# Shaping a nanobody against SigR

The starting design is a 120-residue nanobody with no reliably predicted position on its target, the ECF RNA polymerase sigma factor SigR from Planctomycetota.

Target sequence: MDAATLAQLLDQHAAALELYAAQWAPTPEDCVQEAFVELAQQRQAPKNPAAWLYRVVRNRALNAARAQRRRVGYEQIAARLRSEQQAGATHQESTVAEALAELEEESREIVMLRLWSGLTWREIAEVSGVPASSAQRCYAEALLQLQKLFEVKV

Starting nanobody: QVQLQESGGGLVQPGGSLRLSCAASGSISNILSLGWYRQDPGKGRELVALILSGKKKLYAGSVKGRFTISRDNAKNTVYLEMSSLKPEDTAVYYCNAQLEDPDDDGNQFWGQGTQVTVSS

The two are predicted to dock like this:
Amino acid sequence: MDAATLAQLLDQHAAALELYAAQWAPTPEDCVQEAFVELAQQRQAPKNPAAWLYRVVRNRALNAARAQRRRVGYEQIAARLRSEQQAGATHQESTVAEALAELEEESREIVMLRLWSGLTWREIAEVSGVPASSAQRCYAEALLQLQKLFEVKV
Amino acid sequence: QVQLQESGGGLVQPGGSLRLSCAASGSISNILSLGWYRQDPGKGRELVALILSGKKKLYAGSVKGRFTISRDNAKNTVYLEMSSLKPEDTAVYYCNAQLEDPDDDGNQFWGQGTQVTVSS
Repeated sequence: MDAATLAQLLDQHAAALELYAAQWAPTPEDCVQEAFVELAQQRQAPKNPAAWLYRVVRNRALNAARAQRRRVGYEQIAARLRSEQQAGATHQESTVAEALAELEEESREIVMLRLWSGLTWREIAEVSGVPASSAQRCYAEALLQLQKLFEVKV
Repeated sequence: QVQLQESGGGLVQPGGSLRLSCAASGSISNILSLGWYRQDPGKGRELVALILSGKKKLYAGSVKGRFTISRDNAKNTVYLEMSSLKPEDTAVYYCNAQLEDPDDDGNQFWGQGTQVTVSS
């Protein structure tokens, strides 16, 4: 894959890939950088480079999350107890990021893949492991939840 | 096929205002969302504002309170009203439409972009 094609893919997808990886990874930029390095090392370009990048980034971000959980398990319990005493502080303003945080993890992943990546339902199924018809249904339900959230707040 | 054409970009001073327009042509059915994205030089595209099919509006935190997205169904046009512009708002702005097609793996359409430059 030539350098111009890599630069174009990076310009088009890096920010969306970083946001997607941020669901799991403490340093999403590292996951995305490593995925582009791996893409550049491919002997032949993947049939669908965008979907390939999302799959690789997903796997790296999940692996990073597992490593973090092993290292900070009891620290996470302690932090959770502290945050329960601070609950209820964030409700006067809504952003896309805050709205996405209200979704269950599976729904949030599907919404992010659809809204930012532009992937087809078949491609989303390949990336996430969720069947295409289930992903489409999950997306529609998630959008309904987002509508209800903002109708009440403002 | 959907074709999107942005307009309204330009050079503006900090604190100024601009109105971006995105005219949609072609057959538009089953719209899930319409939105604006922006791309800084050397970075990927960032979601700025979105209108969901139920007419709910979402904004990036960095633009909330300064930008307003709206839609004129009669003109098949989406707008982004930008006020209190900052140098960090400098980017190419892209219009996006997402359709849900039961017979397709989904459709997403992009405009060609319009440059917004906020110079200090």

Every structure and binding change here comes from prediction, not measurement. Numbering runs sequentially along each chain, without an antibody scheme. Each step makes replacements in the parent, the best nanobody so far, whose binding loops are CDR1, CDR2 and CDR3.

## Step 1

The replacements are Gly54 to Leu and Leu58 to Ala in CDR2, with Glu100 to Leu in CDR3. Computed binding goes down. Neither design has a dependable placement, so contacts cannot explain why.

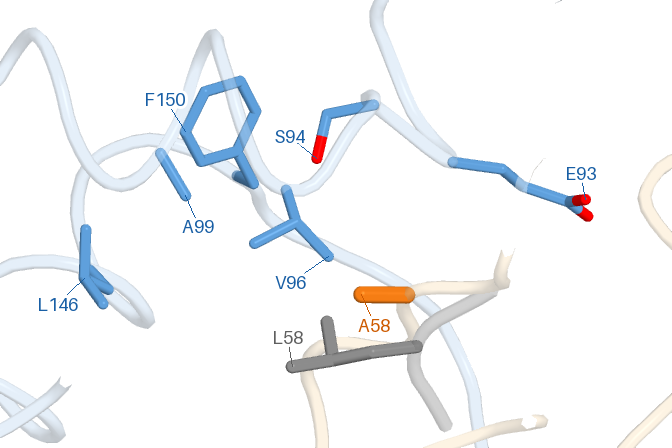
Leu58 to Ala near target Val96, Ala99 and Phe150, with the old side chain gray, the new orange and target residues blue. Here and below, any dashes link polar atoms that lie close in one sampled model; the discussion ignores those that don't recur across predictions.

## Step 2

Leu52 to Gln in CDR2 accompanies Asp105 to Ser in CDR3. The variant is expected to be a weaker binder, and its position remains uncertain.

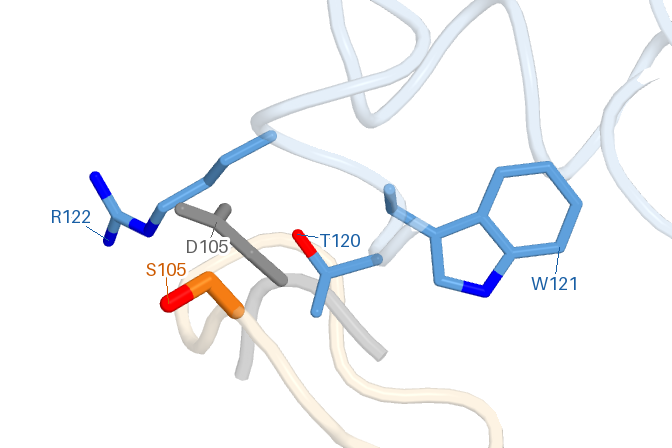
Asp105 to Ser beside target Thr120, Trp121 and Arg122.

## Step 3

Leu52 to Tyr puts an aromatic ring into CDR2. This is predicted to diminish binding, again without trustworthy contacts to interpret.

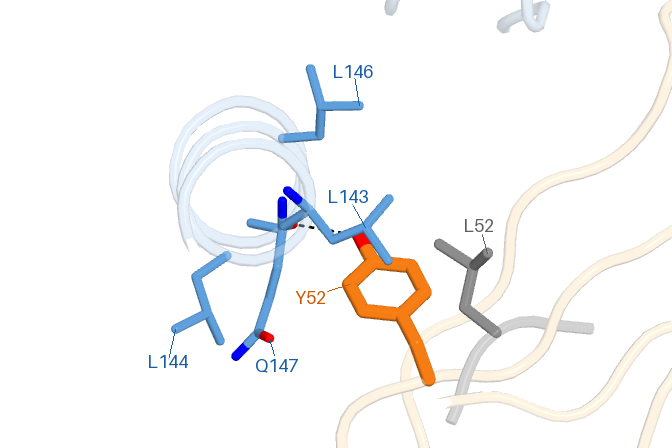
Leu52 to Tyr near target Leu143, Leu146 and Gln147.

## Step 4

Lys57 to Arg in CDR2 and Asp104 to Glu in CDR3 both preserve charge. Computed binding rises sharply, and this becomes the parent.

The nanobody now has a defined position. Arg57 forms backbone-to-backbone hydrogen bonds with target Gln92 and Ser94 and a salt bridge with target Glu93. Glu104 rests against target Trp121 and Ala132 and pairs with target Arg122. Longer reach may help these charges meet their partners, though neither replacement is tested alone.

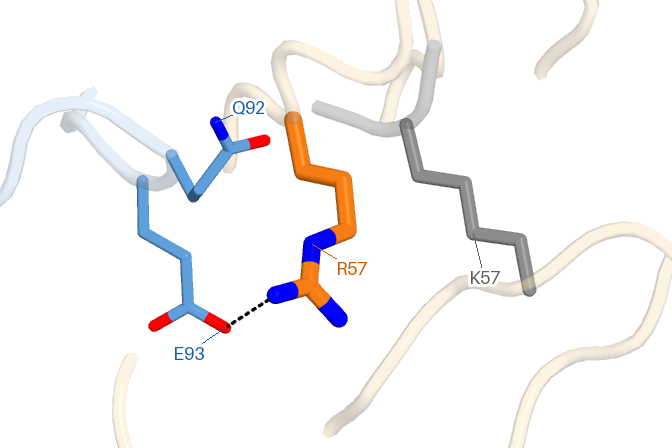
Lys57 to Arg beside target Gln92 and Glu93.

## Step 5

Asn107 to Gly removes a CDR3 side chain that hydrogen-bonds to target Arg114, Trp121 and Gln136. The replacement is predicted to boost binding and is kept.

Gly107 only grazes target Arg114, while binder Glu104 gains packing and a hydrogen bond with target Ser133. Glycine's flexibility may let the loop settle more comfortably.

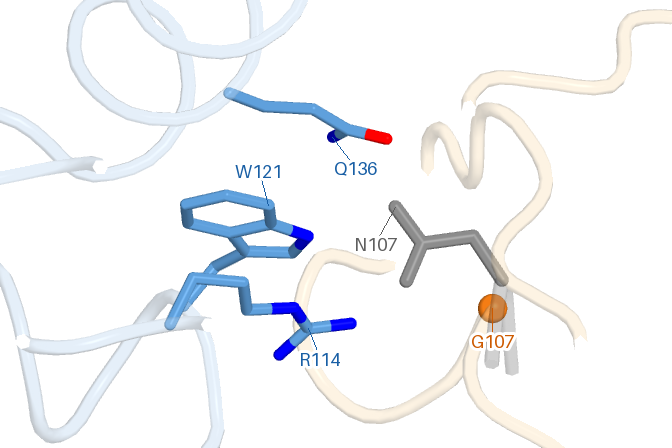
Asn107 to Gly with target Arg114, Trp121 and Gln136.

## Step 6

Ser53 to Asn enlarges a CDR2 residue with no lasting target contact. Computed binding falls, so serine stays.

Asn53 hydrogen-bonds to target Gln147, but binder Leu52 stops packing against that residue. The new bond may displace a more useful contact.

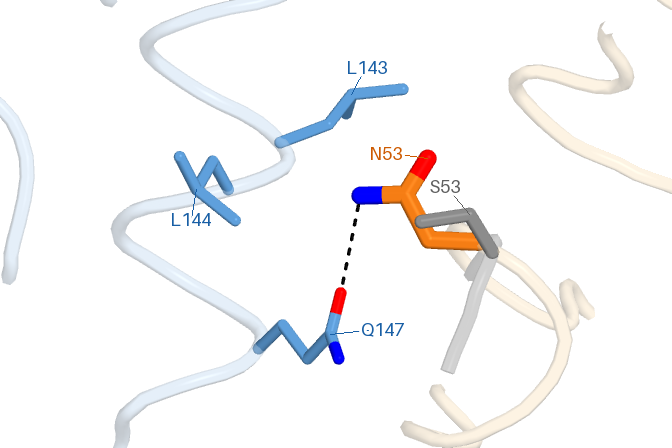
Ser53 to Asn near target Leu143, Leu144 and Gln147.

## Step 7

Ser33 to Glu in CDR1 joins Leu52 to Gln and Lys55 to Asn in CDR2. Ser33 hydrogen-bonds to target Tyr139, Leu52 lies against target Leu143, Leu146 and Gln147, and Lys55 makes only glancing contact. The variant is expected to be a much weaker binder and is dropped.

It loses its defined placement. Putting charged or polar groups against a largely hydrophobic helix face is a plausible cause, but the replacements cannot be judged separately.

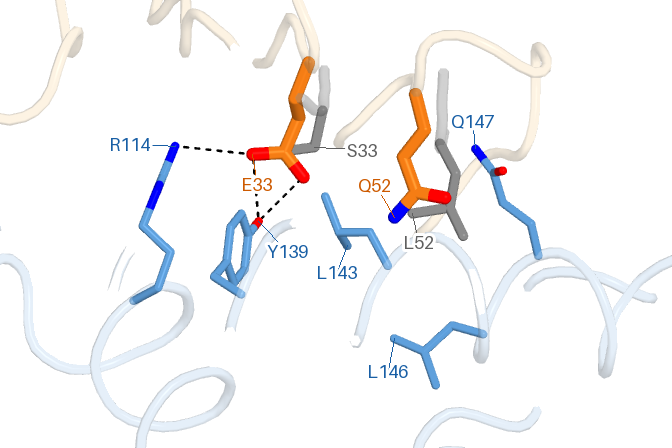
Leu52 to Gln and Ser33 to Glu near target Tyr139, Leu143 and Leu146.

## Step 8

This step combines Tyr59 to Arg in CDR2 with Gly106 to Ser in CDR3. Tyr59 leans on target Glu93 and pairs backbones with target Ser94 and Val96, while Gly106 brushes target Arg114 and Trp121. Computed binding goes down, and the parent stands.

Arg59 gains a salt bridge to target Glu93 but loses the backbone bond to target Ser94. Ser106 adds no firm contact. The charge pair may not repay the disturbed backbone pairing, although losing glycine could also matter.

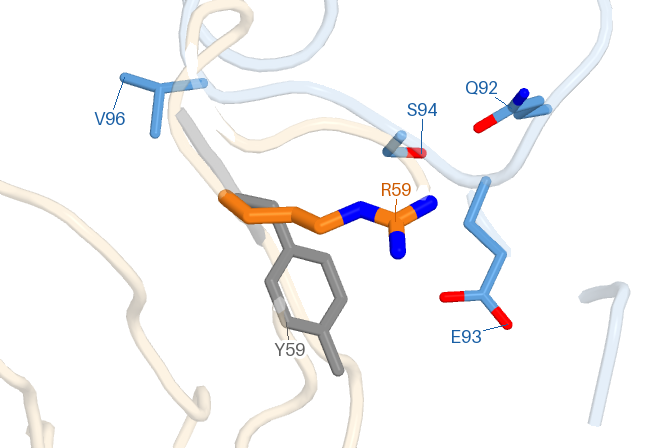
Tyr59 to Arg beside target Glu93, Ser94 and Val96.

## Step 9

Leu32 to Phe in CDR1 comes with Leu58 to Ser in CDR2. Leu32 sits against target Tyr139 and Ala140, and Leu58 against target Ala99. The pair is predicted to diminish binding greatly and is discarded.

No reliable placement remains. Crowding at position 32, lost hydrophobic contact at 58, or both could be responsible.

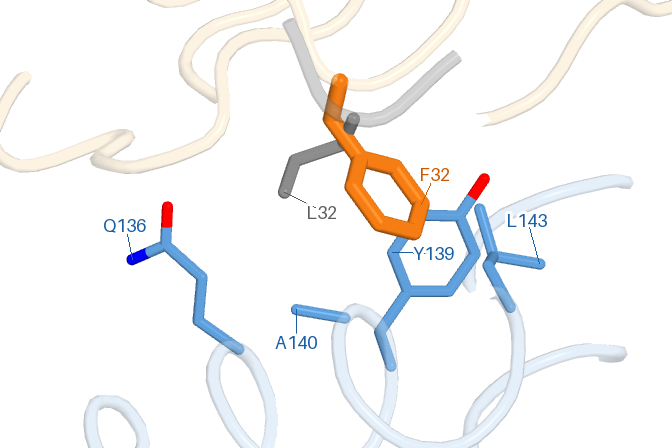
Leu32 to Phe, overlaid on the parent's pose, near target Tyr139 and Ala140.

## Step 10

Asp103 to Thr removes a CDR3 charge that scarcely reaches target Arg122. Computed binding is essentially unchanged, and the parent is retained.

Thr103 has no stable partner, suggesting that this side chain contributes little.

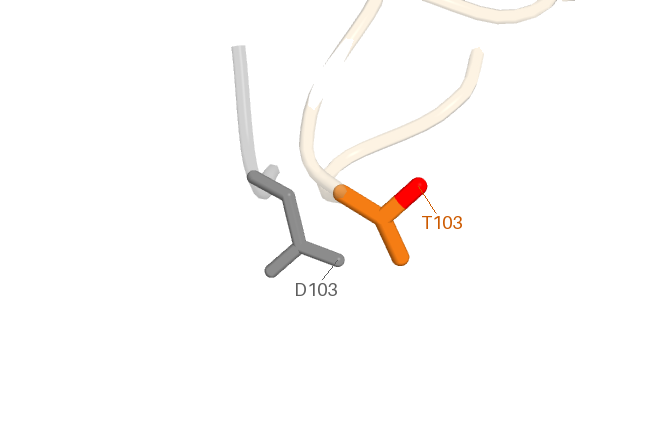
Asp103 to Thr, with no target residue close enough to draw.

## Step 11

Gln98 to Glu and Asp101 to Ser move a negative charge within CDR3. Gln98 packs against and hydrogen-bonds to target Arg114 and Tyr139, while Asp101 bonds through its backbone to target Gln136. The result is expected to be a stronger binder and becomes the parent.

Glu98 forms a salt bridge with target Arg114 and stays against target Tyr139. Ser101 keeps the backbone bond, and binder Glu104 picks up packing and a salt bridge with target Arg122. Together, the replacements probably match the loop's charges better to these arginines.

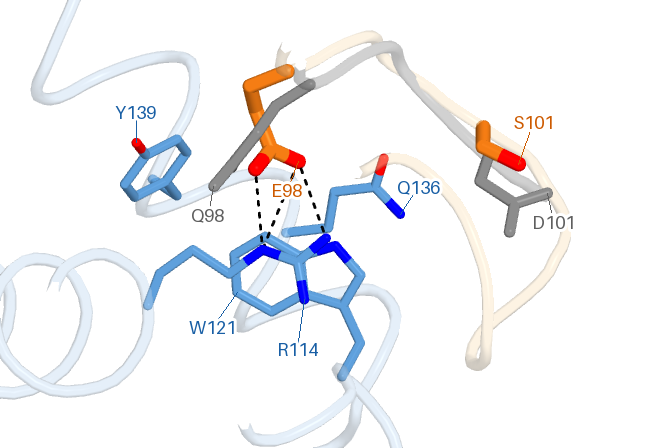
Gln98 to Glu and Asp101 to Ser with target Arg114, Gln136 and Tyr139.

## Step 12

Arg57 to Lys in CDR2 and Asp105 to Pro in CDR3 replace the salt-bridge partners of target Glu93 and Arg122, respectively. Computed binding drops, and neither is kept.

Both bridges disappear, although Lys57 retains its backbone bonds. Binder Glu104 also loses its backbone pairing with target Trp121 and Arg122. Rigid proline may distort CDR3, but its effect is not isolated.

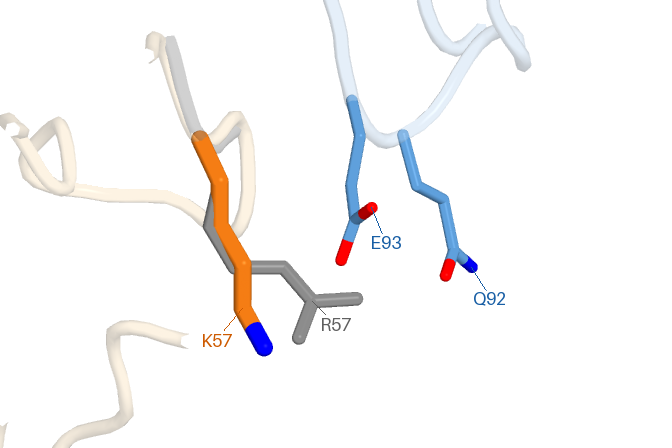
Arg57 to Lys beside target Gln92 and Glu93.

## Step 13

Ser33 to Val, Arg57 to Thr and Glu104 to Asp alter all three loops. Ser33 now lightly touches target Tyr139 and Leu143, Arg57 holds target residues 92 to 94, and Glu104 engages target Trp121, Arg122 and Ala132. Computed binding falls steeply, so the parent stays.

Val33 packs against target Leu143, but Thr57 and Asp104 lose their backbone bonds and salt bridges. Loosening two anchors together probably explains the large loss.

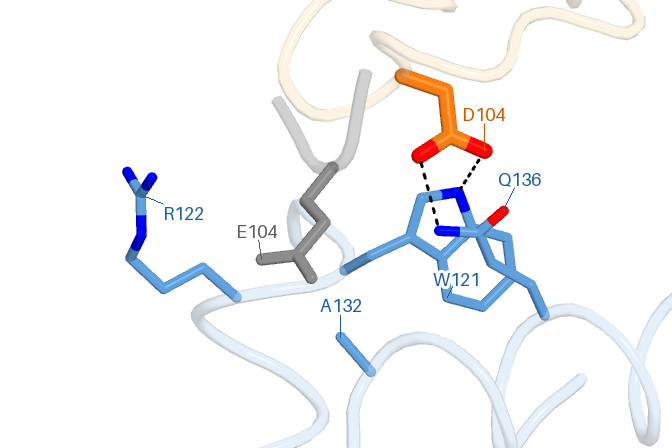
Glu104 to Asp near target Trp121, Arg122 and Ala132.

## Step 14

Lys56 to Ala trims a CDR2 residue lying against target Gln92, Gln147 and Phe150. Predicted binding holds about level, and the replacement is not adopted.

Ala56 still touches target Gln147 and Phe150, so the long side chain seems dispensable. Binder Arg57 loses its salt bridge without evident net cost.

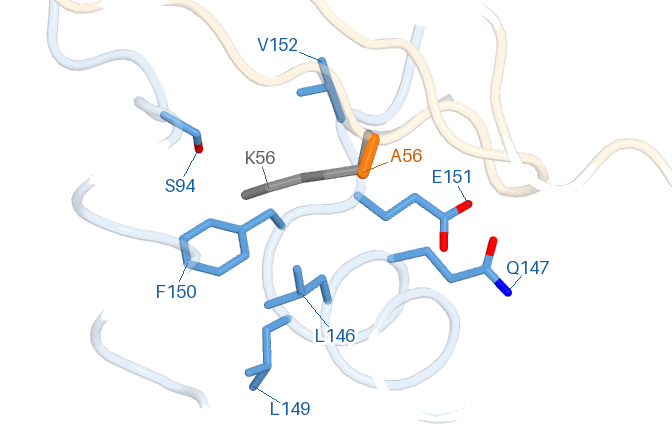
Lys56 to Ala near target Gln147 and Phe150.

## Step 15

Leu50 to Lys changes a CDR2 residue that just reaches target Leu115. The variant is expected to be a weaker binder and is set aside.

Lys50 only skims target Leu115 and Tyr139, while binder Glu104 and Asp105 lose bonds to target Arg122. An unpaired charge probably suits these hydrophobic surroundings poorly.

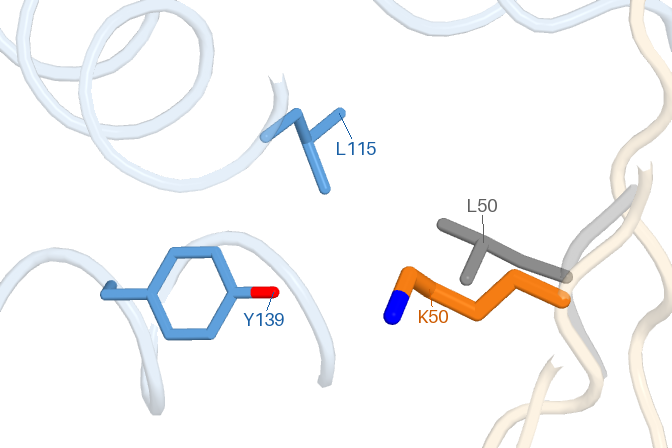
Leu50 to Lys beside target Leu115 and Tyr139.

## Step 16

CDR2 receives Lys55 to Gly, Lys56 to Ala and Leu58 to Phe. Lys55 grazes target Gln92 and Gln147, Lys56 contacts both plus target Phe150, and Leu58 meets target Ala99. The combination is predicted to boost binding and is carried forward.

Phe58 nestles among target Ser94, Thr95, Val96, Ala99 and Phe150, while the Gly55 and Ala56 backbones hydrogen-bond to target Gln147. Because Ala56 alone is neutral, the gain may come from the ring's broader packing, glycine's freedom, or the three acting together.

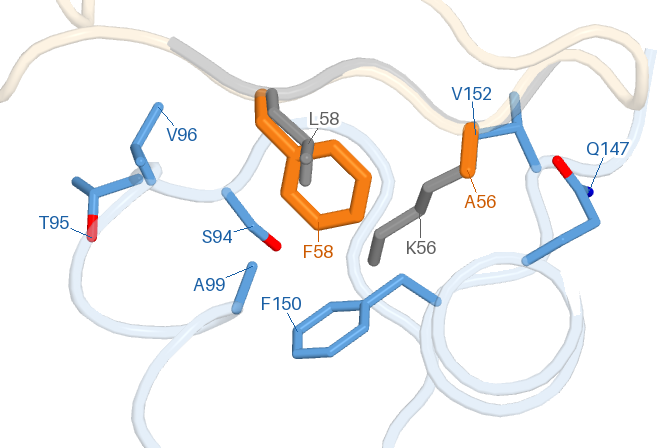
Leu58 to Phe and Lys56 to Ala among target Val96, Ala99, Gln147 and Phe150.

## Step 17

Glu100 to Ile and Glu104 to Gln remove two CDR3 charges. Glu100 brushes target Gln136 and Ala140, while Glu104 pairs backbones with target Trp121 and Arg122 and packs against target Arg122 and Ala132. Computed binding hardly moves, leaving the parent in place.

Ile100 remains peripheral and Gln104 preserves those contacts, suggesting that length matters more than charge at 104.

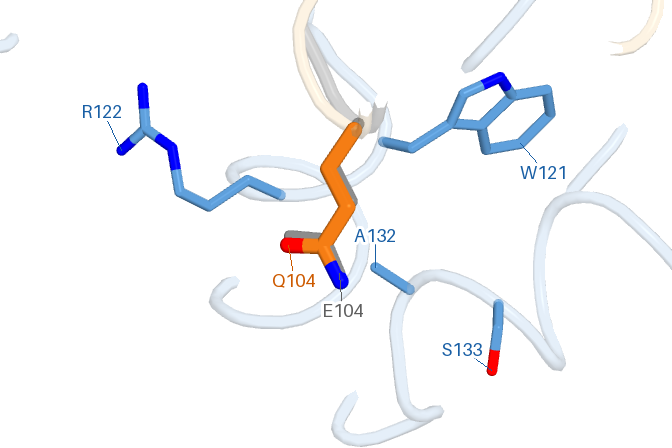
Glu104 to Gln beside target Trp121, Arg122 and Ala132.

## What SigR wants from a binder

The best design comes from step 16 and is expected to be a far stronger binder than the start. It carries Gly55, Ala56, Arg57, Phe58, Glu98, Ser101, Glu104 and Gly107.

Final nanobody: QVQLQESGGGLVQPGGSLRLSCAASGSISNILSLGWYRQDPGKGRELVALILSGGARFYAGSVKGRFTISRDNAKNTVYLEMSSLKPEDTAVYYCNAELESPDEDGGQFWGQGTQVTVSS

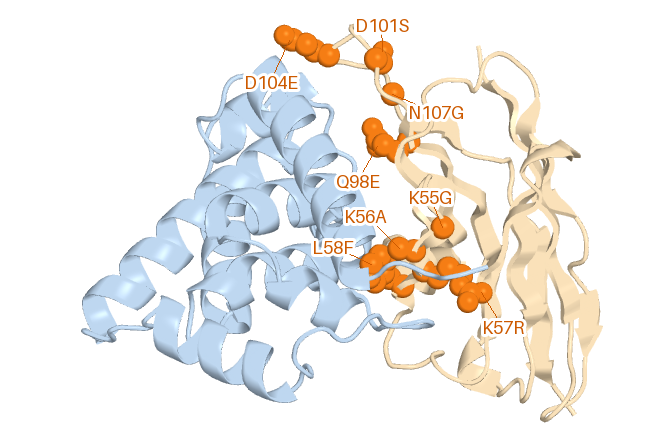
The final complex, with SigR pale blue, the nanobody pale orange and side chains that differ from the start as orange spheres.

The predictions favor a CDR2 that pairs its backbone with target Ser94 and Val96 through Tyr59, beside a large hydrophobic side chain at 58. Small residues at 55 and 56 suit backbone bonding to target Gln147. Binder Leu32 and Leu52 cover the target helix from Tyr139 to Gln147, while framework Leu47 meets target Val96 and Trp116.

In CDR3, they favor acidic residues at 98 and 105 facing target Arg114 and Arg122, a side chain of glutamate or glutamine length at 104, and glycine at 107. Binder positions 100 and 103 appear tolerant.

They disfavor lysine at 50, tyrosine at 52 and asparagine at 53. Combinations that shrink 58, put glutamine at 52 or proline at 105, or shorten 57 and 104 together also fare poorly. A new hydrogen bond or salt bridge does not ensure better predicted binding when existing packing or backbone pairing is lost.